An antibody Fv against an Rrf2 family nitric oxide-sensitive transcriptional repressor

The helices and loops of this Rrf2 family repressor from Pseudomonadota interleave greasy side chains with charged ones. An antibody settling there faced the problem of burying nonpolar surface without stranding any charge or backbone group that lost its water.

Target sequence: MQLTSYTDYSLRALLYIGKNPDRLVTVSEITDHYGVSRNHMVKVVHNLGAHGFIQTVRGKSGGMRLAKKPEEIMIADVVILTEPHMNIQECFSRDTNTCPLIDNCSLMGVLYKARRAFMQVLEEQSLADIL

Starting Fv: VH: EVQLVESGGGLVQPGGSLRLSCAASGFTSKIYVDHWVRQAPGKGLEWVAYIITYFRDASYADSVKGRFTISADTSKNTAYLQMNSLRAEDTAVYYCARTDLTDISSIRGLEQYYFDYWGQGTLVTVSS VL: DIQMTQSPSSLSASVGDRVTITCRASQSIIFRLAWYQQKPGKAPKLLIYSFDTLQSGVPSRFSGSRSGTDFTLTISSLQPEDFATYYCQQGRPSSPTFGQGTKVEIK

Predicted structure:
């Protein structure tokens, strides 16, 4: 299982913005700091704004700041909104499932539990915990 | 067609014990979560406990931790709630409910529990 | 645990009225909200899950919406069978919780 670069960029953007609470942060600052594509970061920031994690301010002196306190931004919520799926194995994808184990409820139950344990750890962590 | 049937309710003295059963029939779900939800007379709904079947992973509301134990027997398609050290405030109708996890490919389907199916309820009265 | 605060606790309405019930979560639950209808002596019935998705067989006069941590159940034109108590429920797998309920009574 591997988180997408979209999720990684989303978490990195939030960390950078959260470490600068007293000023607006620009997309260019973030992309320069991490060495990442501006086009990807613009999409990331747009999605974070749409889901209420950041506020954007337009204009020449514009930028971004957190829309919530860091302790109110849960890591699991960011992951849920940025991951298209959380399949540990092919068997979890009903639309593309060619797995020979689909009839084995015991193994599927174990894999479901593993996925829930992963998410449960993230549900207990806020942005504040990783600043 | 699908059905959840609770049993085992009754009158018990404070400090006593009861075991509730929830028998399921007609379900074709491969992965599911069995819940107990209670409602005190004239009051709202309170989630009590769940168990994820096949690996018996359980969670409890704070109000019942240490006193109640949820379990399941998948060969009988039955969930149980063992209630010990009962108190007057445990007096309620106890519903069993089921979350169907059939759509395990969707993150939205796996990251929320809502109660698709409900039984008729069984009354537990804790009184001197 | 996440507290769910419903308002109002009760309301009176006439057949044909538009009815709105609100529910506020104490923390972010994203989409994880369900609405239930309960009539006296009956088990609750799921109306809406994922804050805006109607359960199969639920009339289209029921709808749900979200603004941040505020959730709304709307009945666009109240029918005689809609007089009941309504509950919201947040669905985080760690600890699901219910609102205190809203009783919808005939005026």
């Amino acid at each position: 299982m591997q988180l997408t670069s979209y999720t990684d960029y989303s978490l990195r953007a939030l960390l950078y913005i959260g470490k600068n609470p007293d000023r607006l942060v620009t997309v260019s600052e973030i992309t320069d700091h991490y060495g990442v594509s501006r086009n990807h970061m613009v999409k990331v920031v747009h999605n974070l704004g749409a889901h209420g994690f950041i506020q954007t301010v337009r204009g020449k002196s514009g930028g971004m700041r957190l829309a919530k306190k860091p302790e109110e931004i849960m890591i699991a919520d960011v992951v849920i909104l940025t991951e298209p799926h959380m399949n540990i194995q092919e068997c979890f994808s009903r639309d593309t499932n060619t797995c020979p184990l689909i009839d084995n409820c015991s193994l599927m139950g174990v894999l479901y539990k593993a996925r829930r344990a992963f998410m449960q750890v993230l549900e207990e962590q806020s942005l504040a915990d990783i600043l | 067609e699908v059905q959840l049937v609770e049993s085992g309710g009754g009158l018990v003295q404070p400090g006593g014990s009861l075991r509730l059963s929830c028998a399921a029939s007609g379900f074709t779900s491969k992965i599911y979560v069995d819940h107990w939800v209670r409602q005190a007379p004239g009051k709202g709904l309170e989630w009590v406990a769940y168990i994820i079947t096949y690996f018996r992973d359980a969670s409890y509301a704070d109000s019942v931790k240490g006193r109640f134990t949820i379990s399941a027997d998948t060969s009988k398609n039955t969930a149980y709630l063992q209630m010990n050290s009962l108190r007057a405030e445990d007096t309620a109708v106890y519903y069993c409910a089921r979350t169907d996890l059939t759509d395990i490919s969707s993150i939205r389907g796996l990251e929320q529990y809502y109660f698709d199916y409900w039984g008729q309820g069984t009354l537990v009265t804790v009184s001197s | 645990d996440i507290q769910m605060t419903q308002s109002p606790s009760s309301l009176s309405a006439s057949v044909g009225d538009r009815v709105t019930i609100t529910c506020r979560a104490s923390q972010s639950i994203i989409f994880r909200l369900a609405w239930y209808q309960q009539k006296p002596g009956k088990a609750p019935k799921l109306l809406i899950y994922s804050f805006d998705t109607l359960q199969s067989g639920v009339p289209s006069r029921f709808s749900g919406s979200r603004s941040g941590t505020d959730f709304t159940l709307t009945i666009s034109s109240l029918q005689p069978e809609d007089f009941a108590t309504y509950y919201c429920q947040q669905g985080r797998p760690s600890s699901p919780t219910f609102g205190q309920g809203t009783k919808v009574e005939i005026k």

All structures and outcomes here came from computation, and no affinity was measured. Heavy and light chain residues carry H: and L:, target residues have no prefix, and numbering runs sequentially along each chain. Each trial was built on and compared with the template, the best design up to that point. The first template was the starting Fv, which could not be placed on the target with confidence.

Under H:I31F, in CDR-H1, the predicted affinity did not move. The new ring lay against M108 and G109, a reasonable nonpolar resting place, but that contact brought no overall advantage, and isoleucine stayed.

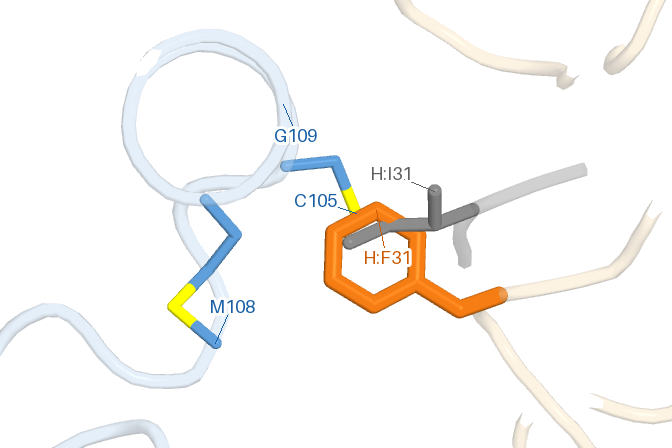
H:I31F near C105, M108 and G109, with the old side chain gray, the new one orange and target residues blue. These views use one predicted model apiece and draw its polar contacts as dashes; some don't hold up in repeat predictions, and the text doesn't count them.

The H:F55Y mutant, in CDR-H2, looked like a wash in the prediction. Adding a hydroxyl to the ring left the binding mode unresolved, and the template was unchanged.

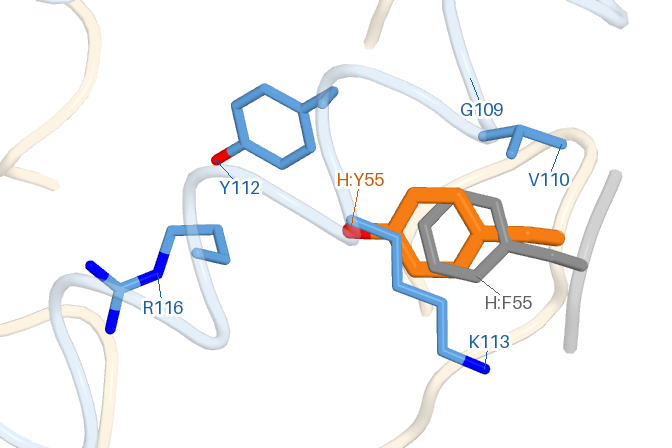
H:F55Y with G109, Y112, K113 and R116.

With H:S105T, in CDR-H3, the binder was a predicted hit comparable to the template. Threonine kept the hydroxyl and added a methyl branch, but no reliable placement emerged, so serine stayed.

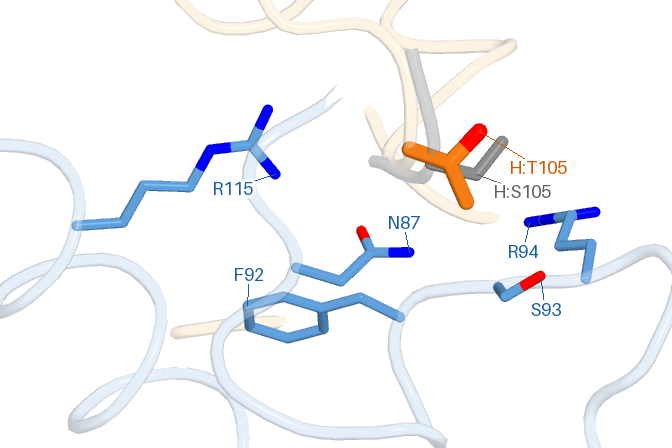
H:S105T with N87, F92, R94 and R115.

The H:F55D variant was expected to bind about as well as the template. Trading the ring for a short acid left the pose uncertain, and the mutation was dropped.

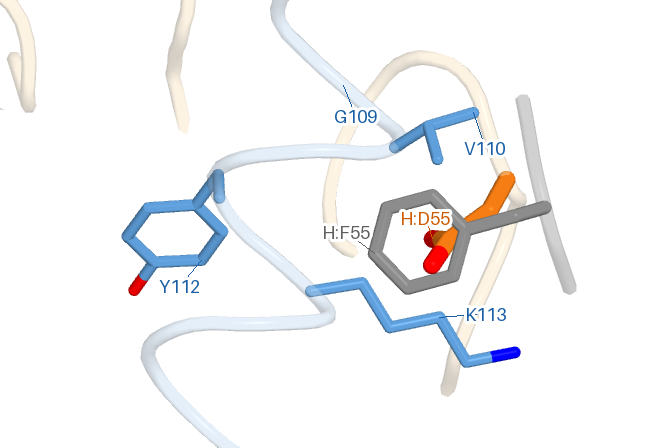
H:F55D with G109, V110, Y112 and K113.

Under L:F31H, in CDR-L1, the computed affinity held level. The smaller, more polar ring gave no trustworthy complex to interpret, and phenylalanine remained.

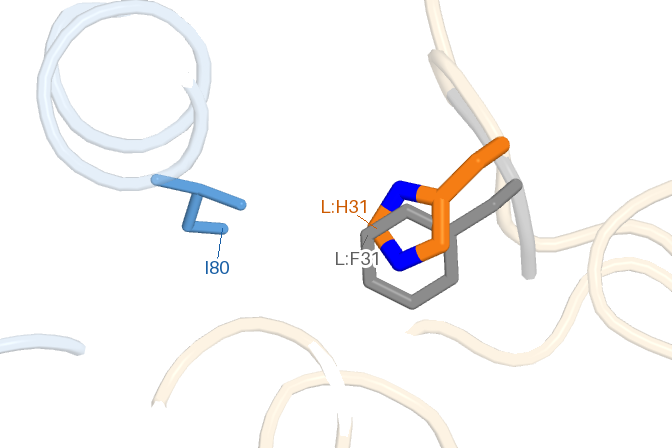
L:F31H with I80.

H:F55L also looked like a wash in the model and was set aside. Leucine kept the position greasy without settling the pose. The ties at H:55 probably said little about its preferences, since none came with a defined interface.

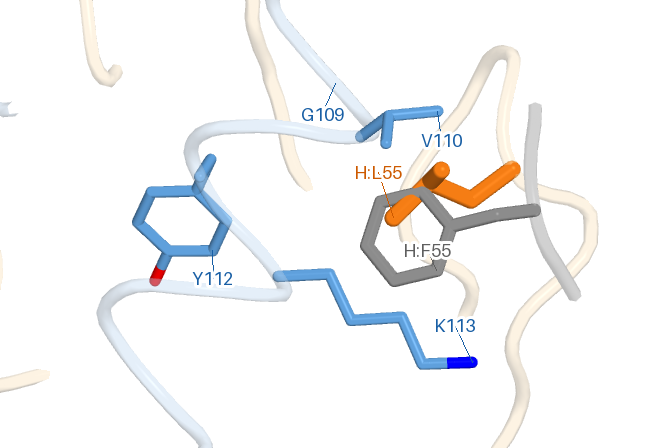
H:F55L with G109, V110, Y112 and K113.

The binder with H:D103N, in CDR-H3, was a comparable hit by prediction. The amide removed a charge while preserving shape, but the Fv still had no clear placement, and aspartate was retained.

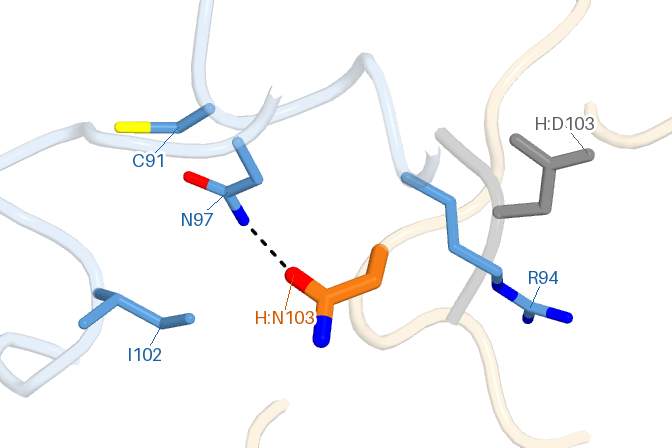
H:D103N with C91, R94, N97 and I102, the old binder laid onto the new pose.

The H:L110I variant, also in CDR-H3, was predicted to bind about as well as the template. Isoleucine rested on Y112 and R115, whose ring and long stem can both accept a hydrocarbon, but the template was not displaced.

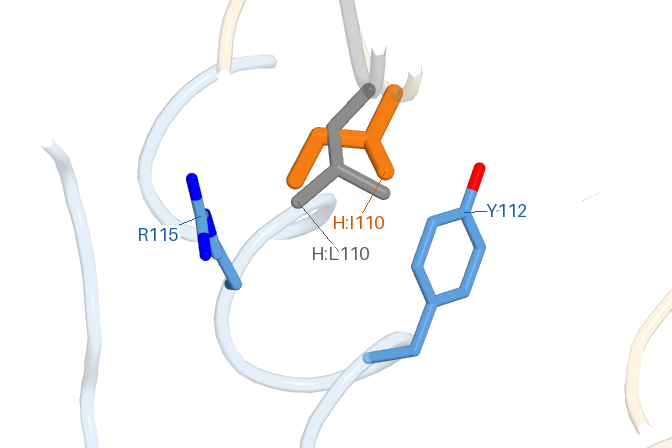
H:L110I with Y112 and R115.

Under H:L101R, the modelled affinity stayed where it was. A long cation in place of this CDR-H3 leucine yielded no dependable pose and was not kept.

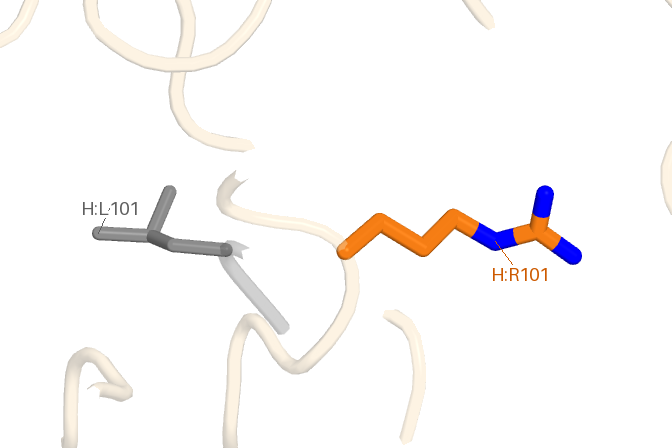
H:L101R, the old binder laid onto the new pose, with no target residue close enough to draw.

The H:S105G mutant looked like an improvement in the prediction and became the template. Where the serine design had lacked a credible pose, H:G105 made a backbone-to-backbone hydrogen bond with F92. Having no side chain, glycine probably let CDR-H3 bend or approach closely enough to pair with the target's main chain, which would also explain why threonine had not helped.

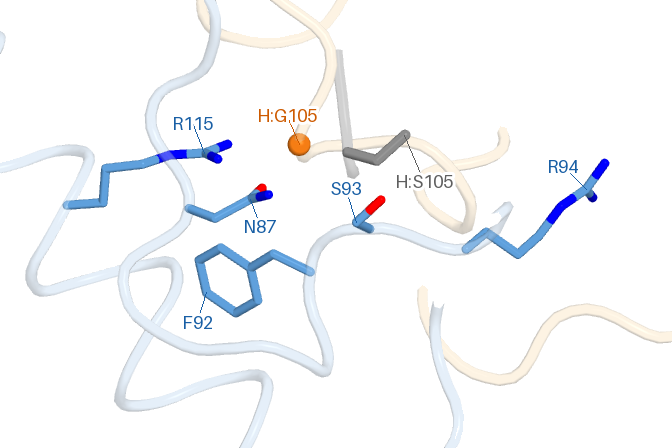
H:S105G with N87, F92, R94 and R115.

The binder with H:Y54K+H:I104L+H:I107L+L:S94E was a stronger predicted hit, and all four mutations entered the template. In CDR-H2, H:K54 lay against C105 as the tyrosine had. H:L104 kept the contact with F92 and the backbone hydrogen bond to R115, while trading Y112 for T96. H:L107 stayed on I80 and exchanged E83, P84 and H85 for the greasier M86. In CDR-L3, L:E94 formed a salt bridge with R116, which serine had only grazed. Elsewhere, H:K30 gained contact with N97. Charge pairing and better nonpolar fit were both plausible contributors, but no mutation could be credited alone.

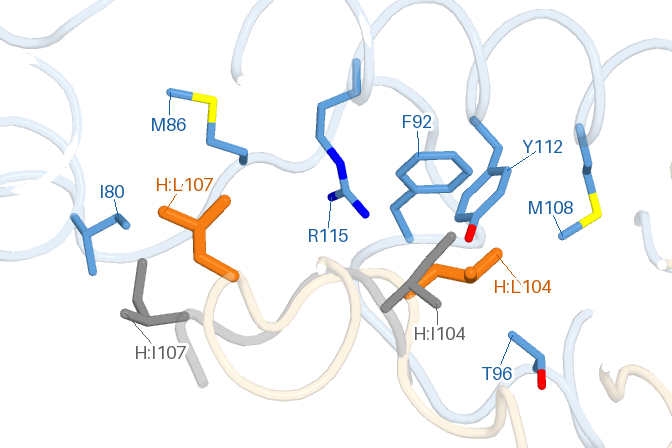
H:I104L and H:I107L with I80, M86, F92, T96, Y112 and R115.

The H:E111I variant was expected to bind less avidly than the template and was discarded. This CDR-H3 glutamate had formed a salt bridge with R115, whereas isoleucine leaned on R116 and M119. H:G105 gained a backbone hydrogen bond to H85, but those from H:K30 to N97 and from H:L101 and H:T102 to T96 disappeared. The acid seemed to both offset the arginine's charge and hold the loop in position, which added grease could not replace.

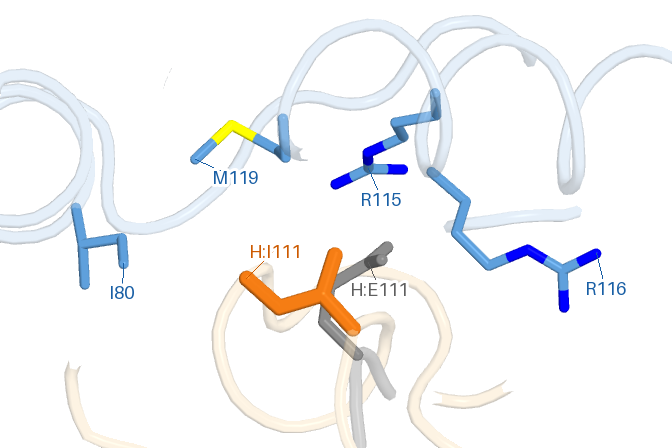
H:E111I with I80, R115, R116 and M119.

Under L:I30K, in CDR-L1, the predicted affinity fell sharply, and isoleucine was kept. It had sat against A76 and D77, while the lysine variant could no longer be placed reliably. Although D77 might have seemed an inviting partner for a cation, this spot apparently favored compact nonpolar packing.

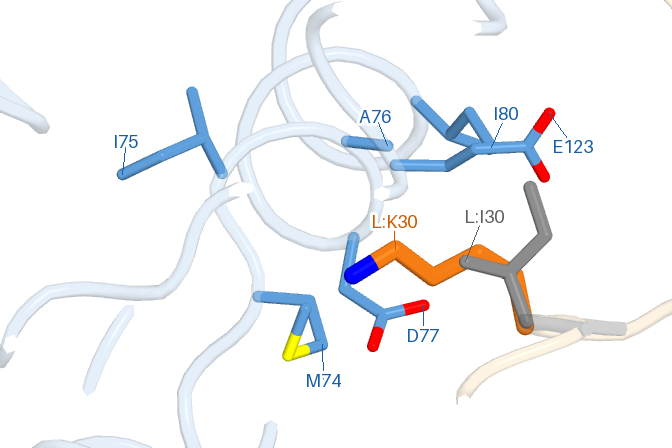
L:I30K with M74, A76, D77 and E123, the variant laid onto the earlier design's pose.

The H:R56G+H:T102F+H:D103M+L:R32H mutant looked like a large step backward in the model and was rejected. In the template, H:T102 had hydrogen bonded to T96 through its backbone and L:R32 had formed a salt bridge with E123, while H:R56 only brushed S106 and K113, and H:D103 brushed F92. The variant had no convincing pose. Mostly neutral histidine would be a poor substitute in the salt bridge, and two bulky residues could have distorted CDR-H3, but the causes could not be separated.

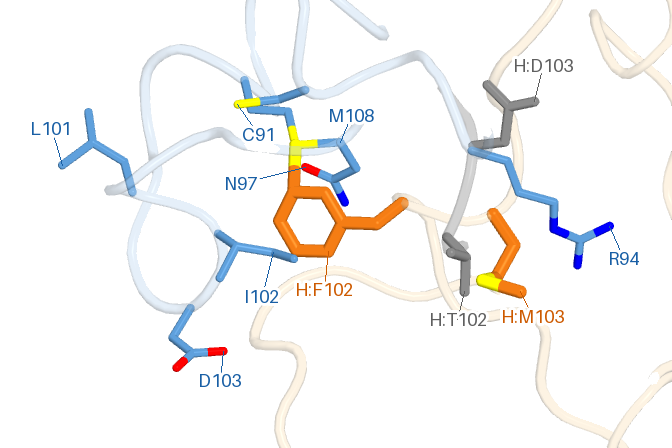
H:T102F and H:D103M with the target's C91, R94, N97, I102 and M108.

With H:L110M, the binder was a stronger predicted hit and took over as the template. Leucine had made only glancing contact with Y112 and R115, whereas H:M110 formed a backbone hydrogen bond to Y112. The unbranched side chain perhaps let the main chain settle differently, though the contacts did not show how. The earlier tie with isoleucine came from a template without a defined pose, so it offered no direct comparison.

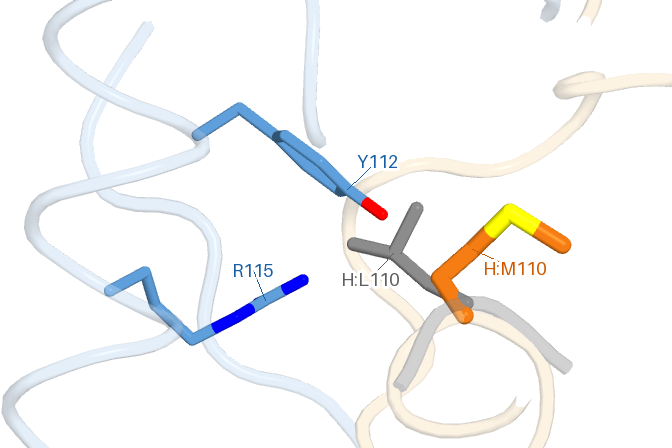
H:L110M with Y112 and R115.

The H:D57I variant, in CDR-H2, was predicted to bind more avidly than the template and was carried forward. Aspartate had touched K113 and formed a salt bridge with R116. Isoleucine gave up that bridge and packed against Y112 and K113. New contacts joined H:I31 to T96, H:R56 to S106 and H:E111 to R115, while L:S28 left M74. Covering the tyrosine ring and lysine stem was apparently worth more than the ion pair, perhaps because L:E94 already served R116.

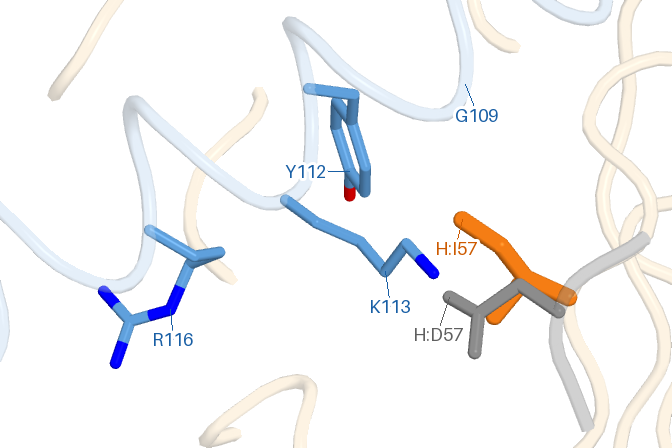
H:D57I with G109, Y112, K113 and R116.

Under H:R56G+H:L104P+H:E111G+L:E94G, the computed affinity dropped steeply, and the template stood. H:R56 had rested on S106, and H:L104 on F92, T96 and Y112, with a backbone hydrogen bond to R115. H:E111 had formed salt bridges with R115 and R116, and L:E94 with R116. The variant lost its defined pose. Removing two acids and forcing proline into a packed loop were likely liabilities, though neither was isolated. H:R56G had appeared in both rejected combinations, but never alone.

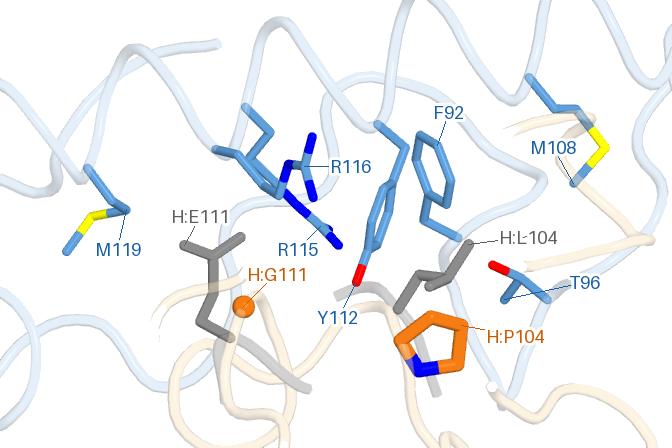
H:L104P and H:E111G with F92, T96, Y112, R115, R116 and M119.

The best design overall carried H:Y54K+H:D57I+H:I104L+H:S105G+H:I107L+H:L110M+L:S94E. It was predicted to bind far better than the starting Fv, with moderate confidence in its interface.

Final Fv: VH: EVQLVESGGGLVQPGGSLRLSCAASGFTSKIYVDHWVRQAPGKGLEWVAYIITKFRIASYADSVKGRFTISADTSKNTAYLQMNSLRAEDTAVYYCARTDLTDLGSLRGMEQYYFDYWGQGTLVTVSS VL: DIQMTQSPSSLSASVGDRVTITCRASQSIIFRLAWYQQKPGKAPKLLIYSFDTLQSGVPSRFSGSRSGTDFTLTISSLQPEDFATYYCQQGRPESPTFGQGTKVEIK

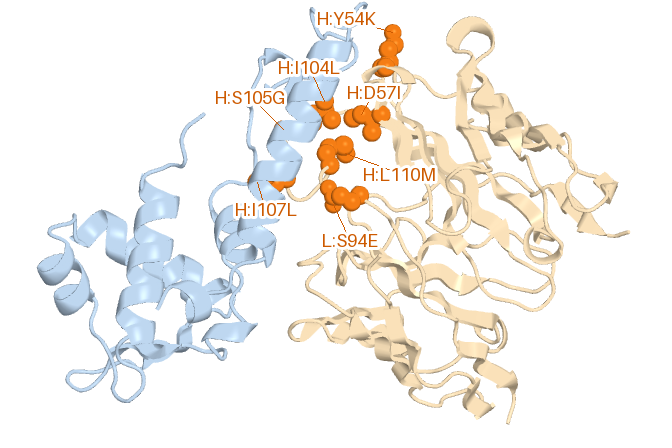
The whole final complex, with the target pale blue, the binder pale orange and side chains that differ from the start as orange spheres.

The predictions favored a CDR-H3 that paired its backbone with the target's: H:G105 with M86 and F92, H:T102 with T96, and H:L107 with P84. Around it they favored nonpolar side chains, with H:L104 on F92, T96 and Y112, H:L107 on I80, M86 and M119, H:I57 on Y112 and K113, and L:I30 on M74 and A76. H:F55 covered C105, M108, G109 and Y112, although its alternatives were tried only before a pose emerged. Methionine was preferred to leucine at H:110, even though its hydrogen bond was not evident in the final model.

The favored charges were acids at H:111 and L:94 facing the R115 and R116 patch, and arginines at L:32 and L:92 facing E123 and at framework L:66 facing D77. Of these, only H:E111 was tested alone. The predictions argued against a side chain at H:105, lysine at L:30, a hydrophobe replacing the H:111 acid, and combined changes that stripped several salt bridges or remodelled the CDR-H3 anchor. They did not reward every ion pair, since at H:57 nonpolar packing was the better use of the position.